# Nanobody variants against a helix-turn-helix protein

The target is a helix-turn-helix protein with the sequence: MLNRALFKAELVKNGYTFKSMANEIGISERTFSTRVKTGDFGSSEIDIMVDRLHIKDPRPVFFAQLVT

The starting nanobody, numbered sequentially along the chain, is: QVQLQESGGGLVQAGGSLRLSCAASGGTSSISDMAWFRQAPGKAREFAAGIDLEFDYTDYEDSVKGRFTISRDNAKNTMYLQMNSLKPEDTAVYYCAAGLKDINIPIEEMSAYAYWGKGTQVTVSS

Co-folded model of the target and the binder:
Amino acid sequence: MLNRALFKAELVKNGYTFKSMANEIGISERTFSTRVKTGDFGSSEIDIMVDRLHIKDPRPVFFAQLVT
Amino acid sequence: QVQLQESGGGLVQAGGSLRLSCAASGGTSSISDMAWFRQAPGKAREFAAGIDLEFDYTDYEDSVKGRFTISRDNAKNTMYLQMNSLKPEDTAVYYCAAGLKDINIPIEEMSAYAYWGKGTQVTVSS
């Protein structure tokens, strides 16, 4: 579900770390790491990240199996 | 496949320091997570410290946080555990573990790791 390579690229491009992005979406760094592993970010968490990372199309990043 | 070899264990006085090394060889480009687990006499093997190499995220068991520091030299395929302010309770066999990319399991879980070293003994005397 989550495309980790694209997600990492967006974090780096926008100057975010795991810690700083976890703080932005209101979860612990450990919980953030688990979300990245499972790909199970909530819709409100995705909305925040799309805004902060200036993502034009969230589908390739957060919903990779839905893109054909 | 991936082979892991620990070194740096030994006997140290309480308050002392040790640095453990874990050298990885074989198909190491597939490794995304590495960790140290430890097993005290009569206890289950438990997470001590781990690193997500893809995101440079590190995590520690609460009892070692602030005293242990995990790091990796990617050029040497070697992971380190710097153990400071050692206590007798830290006495255990320390195991290096490696997990493959595409494993969707948190780094503190034993099931995240497919490859294990033989372990190195750390003994902290009072």
């Amino acid at each position: 579900m989550l495309n980790r390579a694209l997600f990492k690229a967006e974090l780096v491009k926008n100057g975010y770390t795991f810690k700083s992005m976890a703080n932005e979406i209101g979860i612990s760094e450990r919980t953030f790491s688990t979300r990245v592993k499972t790909g199970d970010f909530g819709s409100s968490e995705i909305d925040i990240m799309v805004d902060r990372l200036h993502i034009k199309d969230p589908r390739p990043v957060f919903f990779a199996q839905l893109v054909t | 496949q991936v082979q892991l070899q620990e070194s740096g264990g030994g006997l140290v006085q309480a308050g002392g320091s040790l640095r453990l090394s874990c050298a990885a060889s074989g198909g190491t480009s597939s490794i995304s997570d590495m960790a140290w687990f430890r097993q005290a006499p009569g206890k289950a093997r438990e997470f001590a410290a781990g690193i997500d190499l893809e995101f440079d995220y590190t995590d520690y068991e609460d009892s070692v946080k602030g005293r242990f520091t995990i790091s990796r030299d990617n050029a040497k395929n070697t992971m380190y555990l710097q153990m400071n302010s050692l206590k007798p309770e830290d006495t255990a066999v320390y195991y290096c573990a490696a997990g493959l990319k595409d494993i969707n399991i948190p780094i503190e879980e034993m099931s995240a790791y497919a490859y294990w070293g033989k372990g190195t003994q750390v003994t902290v005397s009072s």

All structures and outcomes described here are computed; none is measured.

## The binder's CDR3 and CDR2 loops

The first variant is N104V+I105V+E108D+A112K, all in CDR3. Binder Asn104 hydrogen-bonds to target Arg4 and rests against target Lys37. Ile105 and Glu108 graze the target's Lys37 and Arg30, respectively, and Ala112 makes no lasting contact. Following these edits, the binder is predicted to bind much more weakly than the starting design, which remains the working design. No reliable pose emerges. Valine cannot supply a side-chain hydrogen bond, but the loss cannot be assigned to one edit.

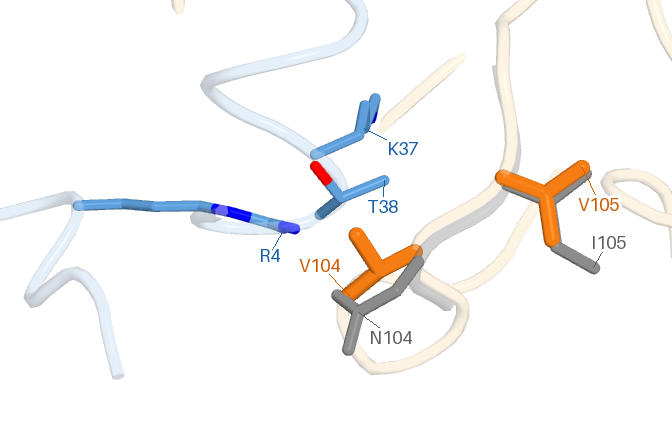
N104V and I105V overlaid on the earlier pose near target Arg4, Lys37 and Thr38, with old side chains gray, new ones orange and target residues blue. Here and below, any dashes link polar atoms that lie close in one sampled model; the description keeps to bonds found in a majority of the models.

Y57V replaces a CDR2 tyrosine lying against target Phe18, Glu29 and Ser33. Upon this edit, the complex is predicted to form far less readily. The binder's placement becomes uncertain, probably because a short, branched side chain cannot cover the surface that tyrosine spans.

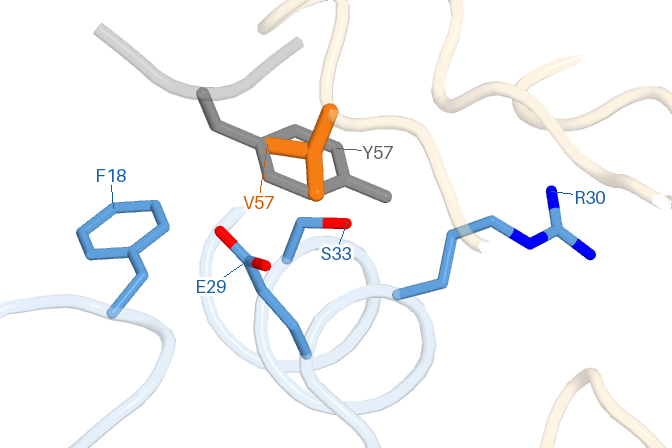
Y57V with target Phe18, Glu29, Arg30 and Ser33.

D59Y+I103D+N104P+I107V alters both loops. Asp59 forms a salt bridge with target Arg30, and Asn104 engages target Arg4 and Lys37. Both isoleucines brush that lysine, and Ile103 also reaches the target's Arg4. With these edits, the variant likely ranks far below the working design as a binder. Its pose is unresolved. Removing the charge at 59 and constraining the backbone with proline are both plausible costs.

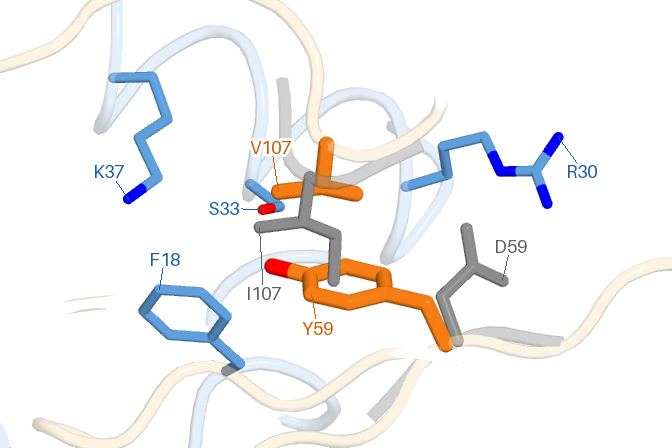
D59Y and I107V overlaid on the earlier pose near target Phe18, Arg30, Ser33 and Lys37.

Y57E puts an acid in place of the ring that meets target Phe18, Glu29 and Ser33. Relative to the working design, predicted binding deteriorates sharply, and no dependable pose is found. Glutamate, like valine, lacks tyrosine's broad face, and it may also repel the target's Glu29.

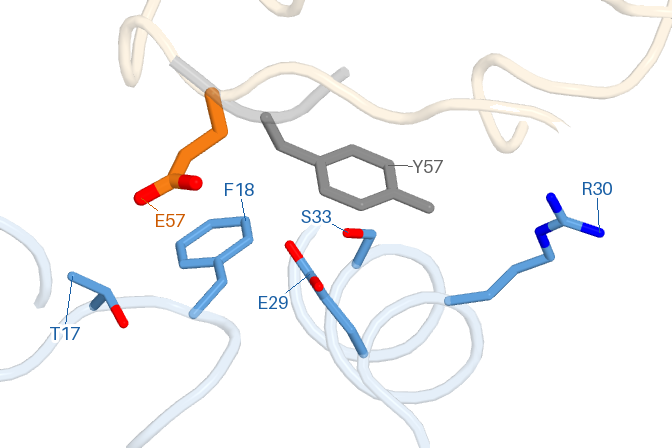
Y57E with target Thr17, Phe18, Glu29, Arg30 and Ser33.

N104V+I105V+E108H+A112E revisits Asn104, which meets target Arg4 and Lys37, along with the lightly engaged Ile105 and Glu108 and the unengaged Ala112. In simulations, this variant is predicted to bind less favorably than the working design, and its position is again uncertain. The two valines shared with the first variant are possible causes, although neither is tested alone.

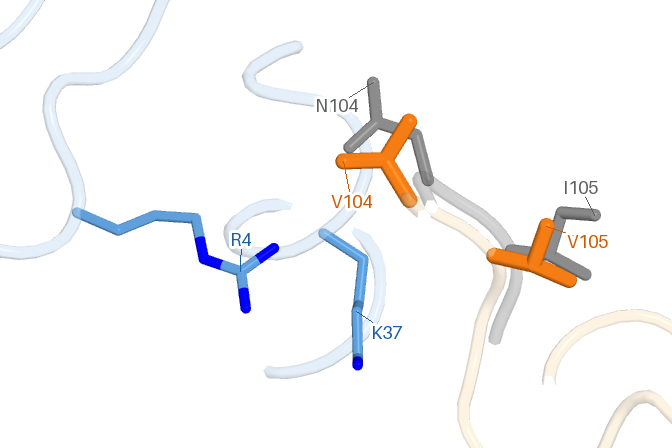
N104V and I105V with target Arg4 and Lys37.

F55A trims a CDR2 phenylalanine nestled among target Arg4, Phe7, Lys8, Phe18 and Val36. The model indicates that this edit greatly weakens the interface. No well-defined complex results, presumably because a methyl group leaves this largely hydrophobic site unfilled. None of the edits so far is retained.

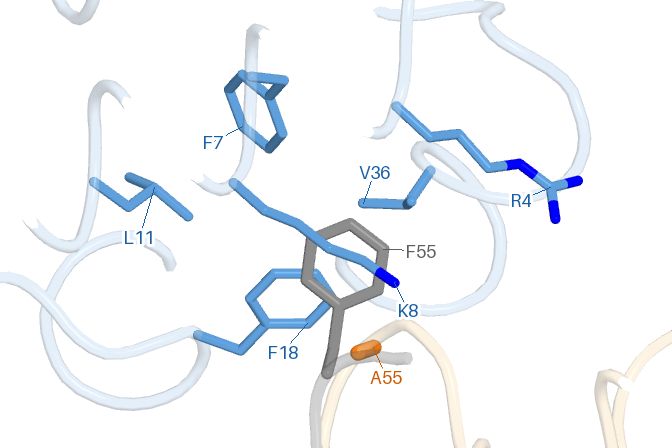
F55A with target Arg4, Phe7, Lys8, Leu11, Phe18 and Val36.

## CDR3 near target Arg4 and Lys37

N104Q lengthens the amide side chain that hydrogen-bonds to target Arg4 and leans on target Lys37. Following this edit, the binder is predicted to bind more strongly, and the variant becomes the working design. Gln104 only skims target Met1, Arg4, Lys37 and Thr38. However, binder Ile103 gains a backbone hydrogen bond to target Arg4, and binder Asp62 a salt bridge with target Arg30. The benefit may therefore come from a resettling of the binder.

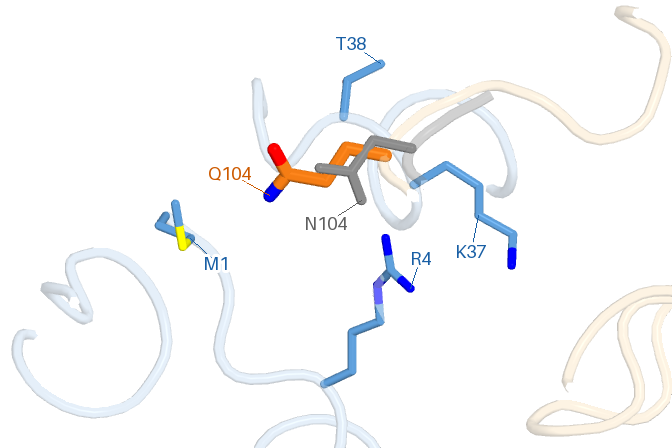
N104Q with target Met1, Arg4, Lys37 and Thr38.

I105L exchanges a residue that grazes target Lys37 for its isomer. Upon this edit, the complex is predicted to form about as readily, and the working design is unchanged. Leucine makes the same faint contact, suggesting that the interface hardly distinguishes the two.

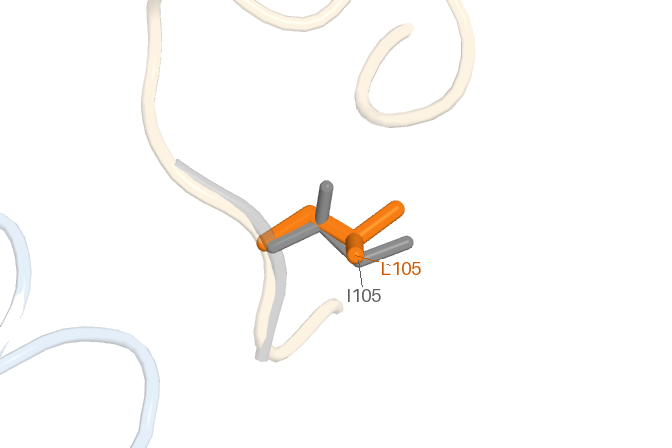
I105L, with no target residue close enough to be drawn.

## CDR1, CDR2 and the surface around target Phe18

In S32A+Y57H+D59E+I103L, the original Ser32 brushes target Lys37, and Tyr57 covers target Phe18, Glu29 and Ser33. Asp59 pairs with target Arg30, and the backbone of Ile103 bonds to target Arg4. With these edits, the variant likely ranks far below the working design as a binder and is set aside.

Ala32 and Leu103 make no persistent contact. His57 keeps target Phe18 and Glu29, while Glu59 retains the salt bridge and takes over the contact with target Ser33. Binder Asp62 loses its salt bridge, whereas binder Asp52 and Glu54 each gain one with target Arg4. These new charge pairs apparently do not offset the losses, and no single edit can be blamed.

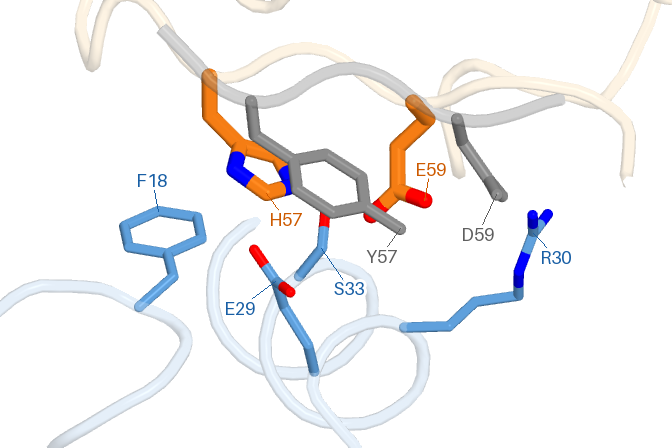
Y57H and D59E with target Phe18, Glu29, Arg30 and Ser33.

F55W enlarges the ring seated among target Arg4, Phe7, Lys8, Phe18 and Val36. Relative to the working design, predicted binding improves, and the edit is carried forward alongside N104Q. Trp55 keeps target Phe7, Lys8 and Phe18 and reaches Leu11, giving up Arg4 and Val36. Binder Glu54 gains a salt bridge with target Lys8, and binder Pro106 now meets target Thr38. Taken with the alanine result, this suggests that the site favors a large aromatic surface.

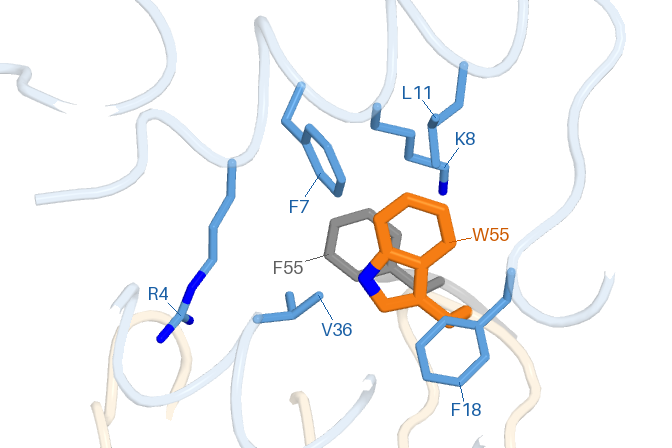
F55W with target Arg4, Phe7, Lys8, Leu11, Phe18 and Val36.

T28I changes a CDR1 residue with no lasting target contact. In simulations, the variant is predicted to bind about as favorably as the working design, and it is not adopted. Isoleucine also stays clear of the target, which probably explains the indifference.

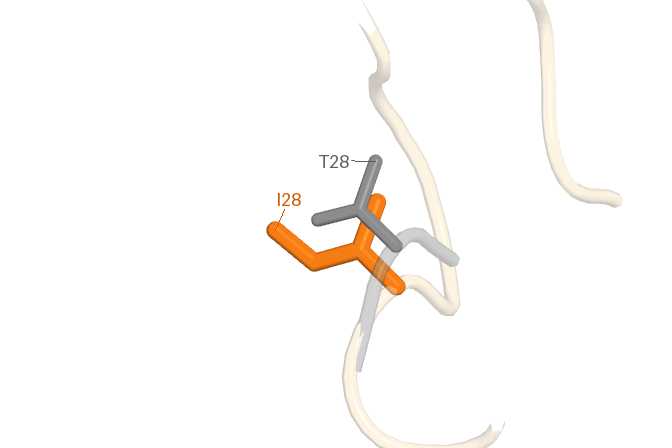
T28I, with no target residue close enough to be drawn.

## The CDR3 stretch from 103 to 109

I103H+I105L+E108Q+E109S removes two negative charges from CDR3. Beforehand, Ile103 makes its backbone bond to target Arg4, Ile105 skims target Lys37, Glu108 skims target Thr34, and Glu109 is unengaged. The model indicates that these edits strengthen the interface, and all four enter the working design.

His103 keeps the backbone bond and adds packing against target Lys37. Leu105 still grazes that lysine, Gln108 lightly meets target Arg30 and Thr34, and Ser109 remains unengaged. Binder Lys101 gains a backbone hydrogen bond to target Arg4, and binder Ile107 settles against target Lys37, while Pro106 loses target Thr38. A closer fit of the loop may explain the gain. I105L made little difference alone earlier, and the other edits cannot be separated.

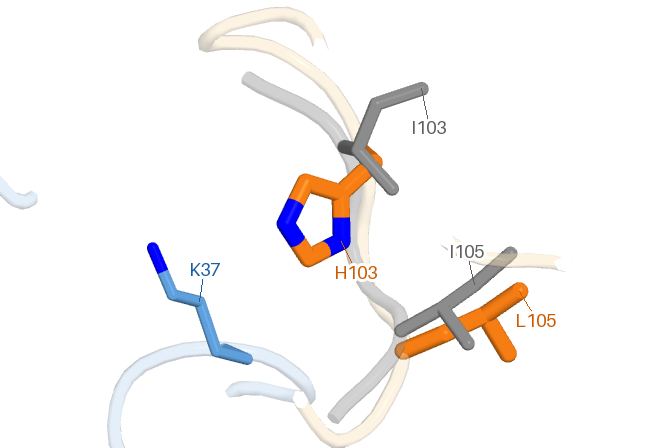
I103H and I105L with target Lys37.

L105P places proline where leucine only brushes target Lys37. Following this edit, the binder is predicted to bind much more weakly, so leucine stays. Proline keeps the faint contact, but binder His103 loses its backbone bond to target Arg4, and binder Glu54 loses its packing and salt bridge with target Lys8. Since isoleucine and leucine both serve here, proline's backbone constraint probably distorts the loop.

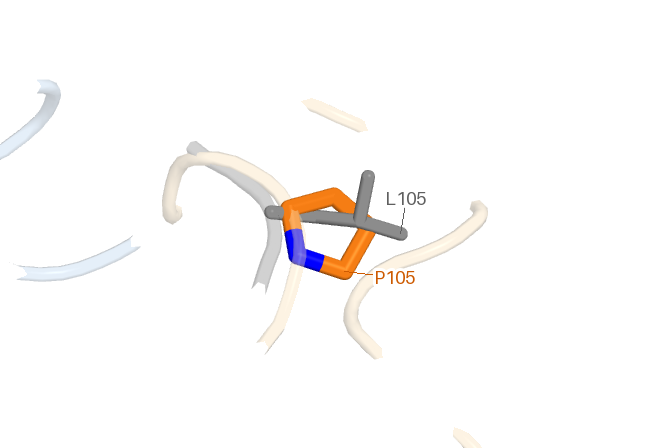
L105P, with no target residue close enough to be drawn.

## CDR2 near target Arg30 and Lys8

D59G removes the carboxylate paired with target Arg30. Upon this edit, the complex is predicted to form far less readily, and Asp59 is kept. Glycine makes no lasting contact. Binder Tyr57 and Tyr60 lose their hydrogen bonds with that arginine, and binder Glu54 loses its salt bridge with target Lys8, although Gln108 now rests against the target's Arg30. Asp59 may thus help organize the surrounding contacts, and glycine may also loosen the backbone.

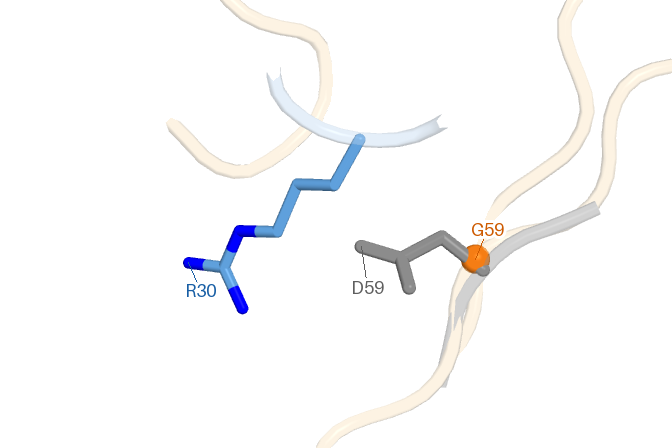
D59G with target Arg30.

Y57N+D59E+Q104G+P106N again spans both loops. Tyr57 covers target Phe18, Glu29 and Ser33 and hydrogen-bonds to the backbone of target Arg30, whose side chain pairs with Asp59. Gln104 skims target Met1, Arg4, Lys37 and Thr38, and Pro106 lies against target Thr34. With these edits, the variant likely ranks far below the working design as a binder and is discarded. No trustworthy pose is obtained. Losing Tyr57 fits the earlier results, but a more flexible CDR3 could also contribute.

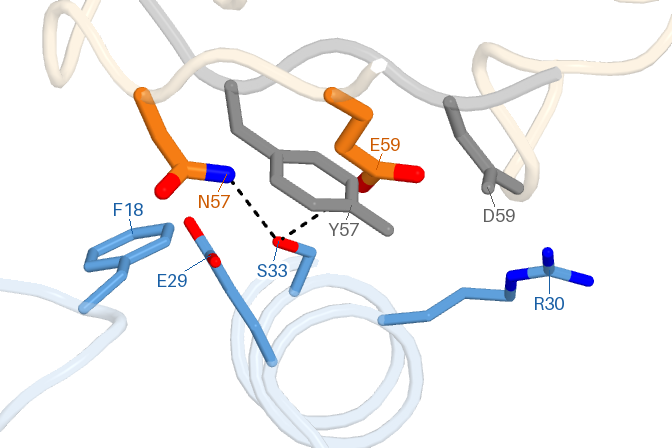
Y57N and D59E with target Phe18, Glu29, Arg30 and Ser33.

E54W replaces a glutamate that holds target Lys8 through packing, a salt bridge and a backbone hydrogen bond. Relative to the working design, predicted binding deteriorates greatly, so Glu54 remains. The pose is uncertain. Tryptophan cannot pair with the lysine's charge and may crowd the neighboring Trp55.

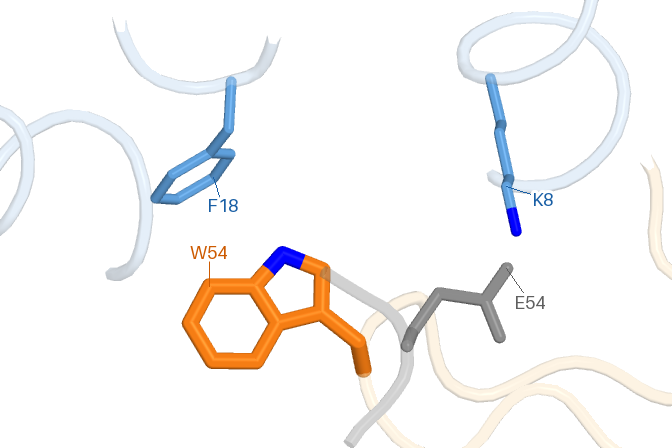
E54W with target Lys8 and Phe18.

## The complete interface

The best design carries F55W+I103H+N104Q+I105L+E108Q+E109S. It is predicted to bind far better than the starting nanobody, with a confidently modelled interface. Its sequence is: QVQLQESGGGLVQAGGSLRLSCAASGGTSSISDMAWFRQAPGKAREFAAGIDLEWDYTDYEDSVKGRFTISRDNAKNTMYLQMNSLKPEDTAVYYCAAGLKDHQLPIQSMSAYAYWGKGTQVTVSS

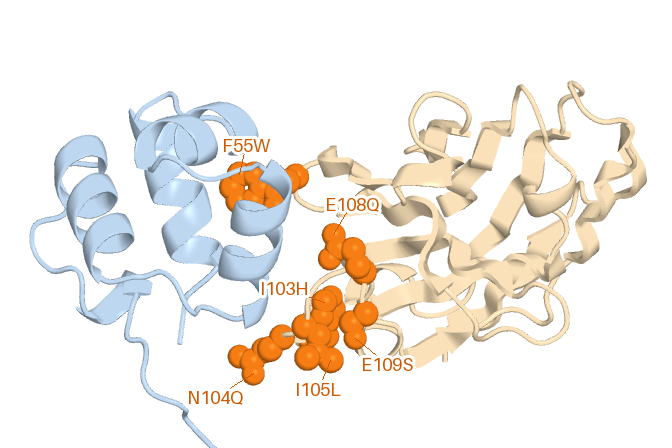
The whole final complex, with the target pale blue, the binder pale orange and side chains that differ from the start as orange spheres.

The predictions favor two large aromatic side chains in the binder's CDR2: tryptophan at 55 against target Lys8, Leu11 and Phe18, and tyrosine at 57 across target Phe18, Glu29 and Ser33. Around them, binder acids meet the target's positive charges, with Glu54 on Lys8, Asp59 on Arg30, and Asp33 and Asp52 on Lys37. The last two acids are never varied, so only their contacts support them.

In CDR3, the predictions favor glutamine at 104 and a loop shape that lets the backbone at 101 and 103 bond to target Arg4. His103 and Ile107 lie against target Lys37, and Pro106 against target Thr34. Position 105 accepts isoleucine or leucine. The edits to avoid are those that shrink the aromatics at 55 or 57, remove the acids at 54 or 59, or put proline at 105.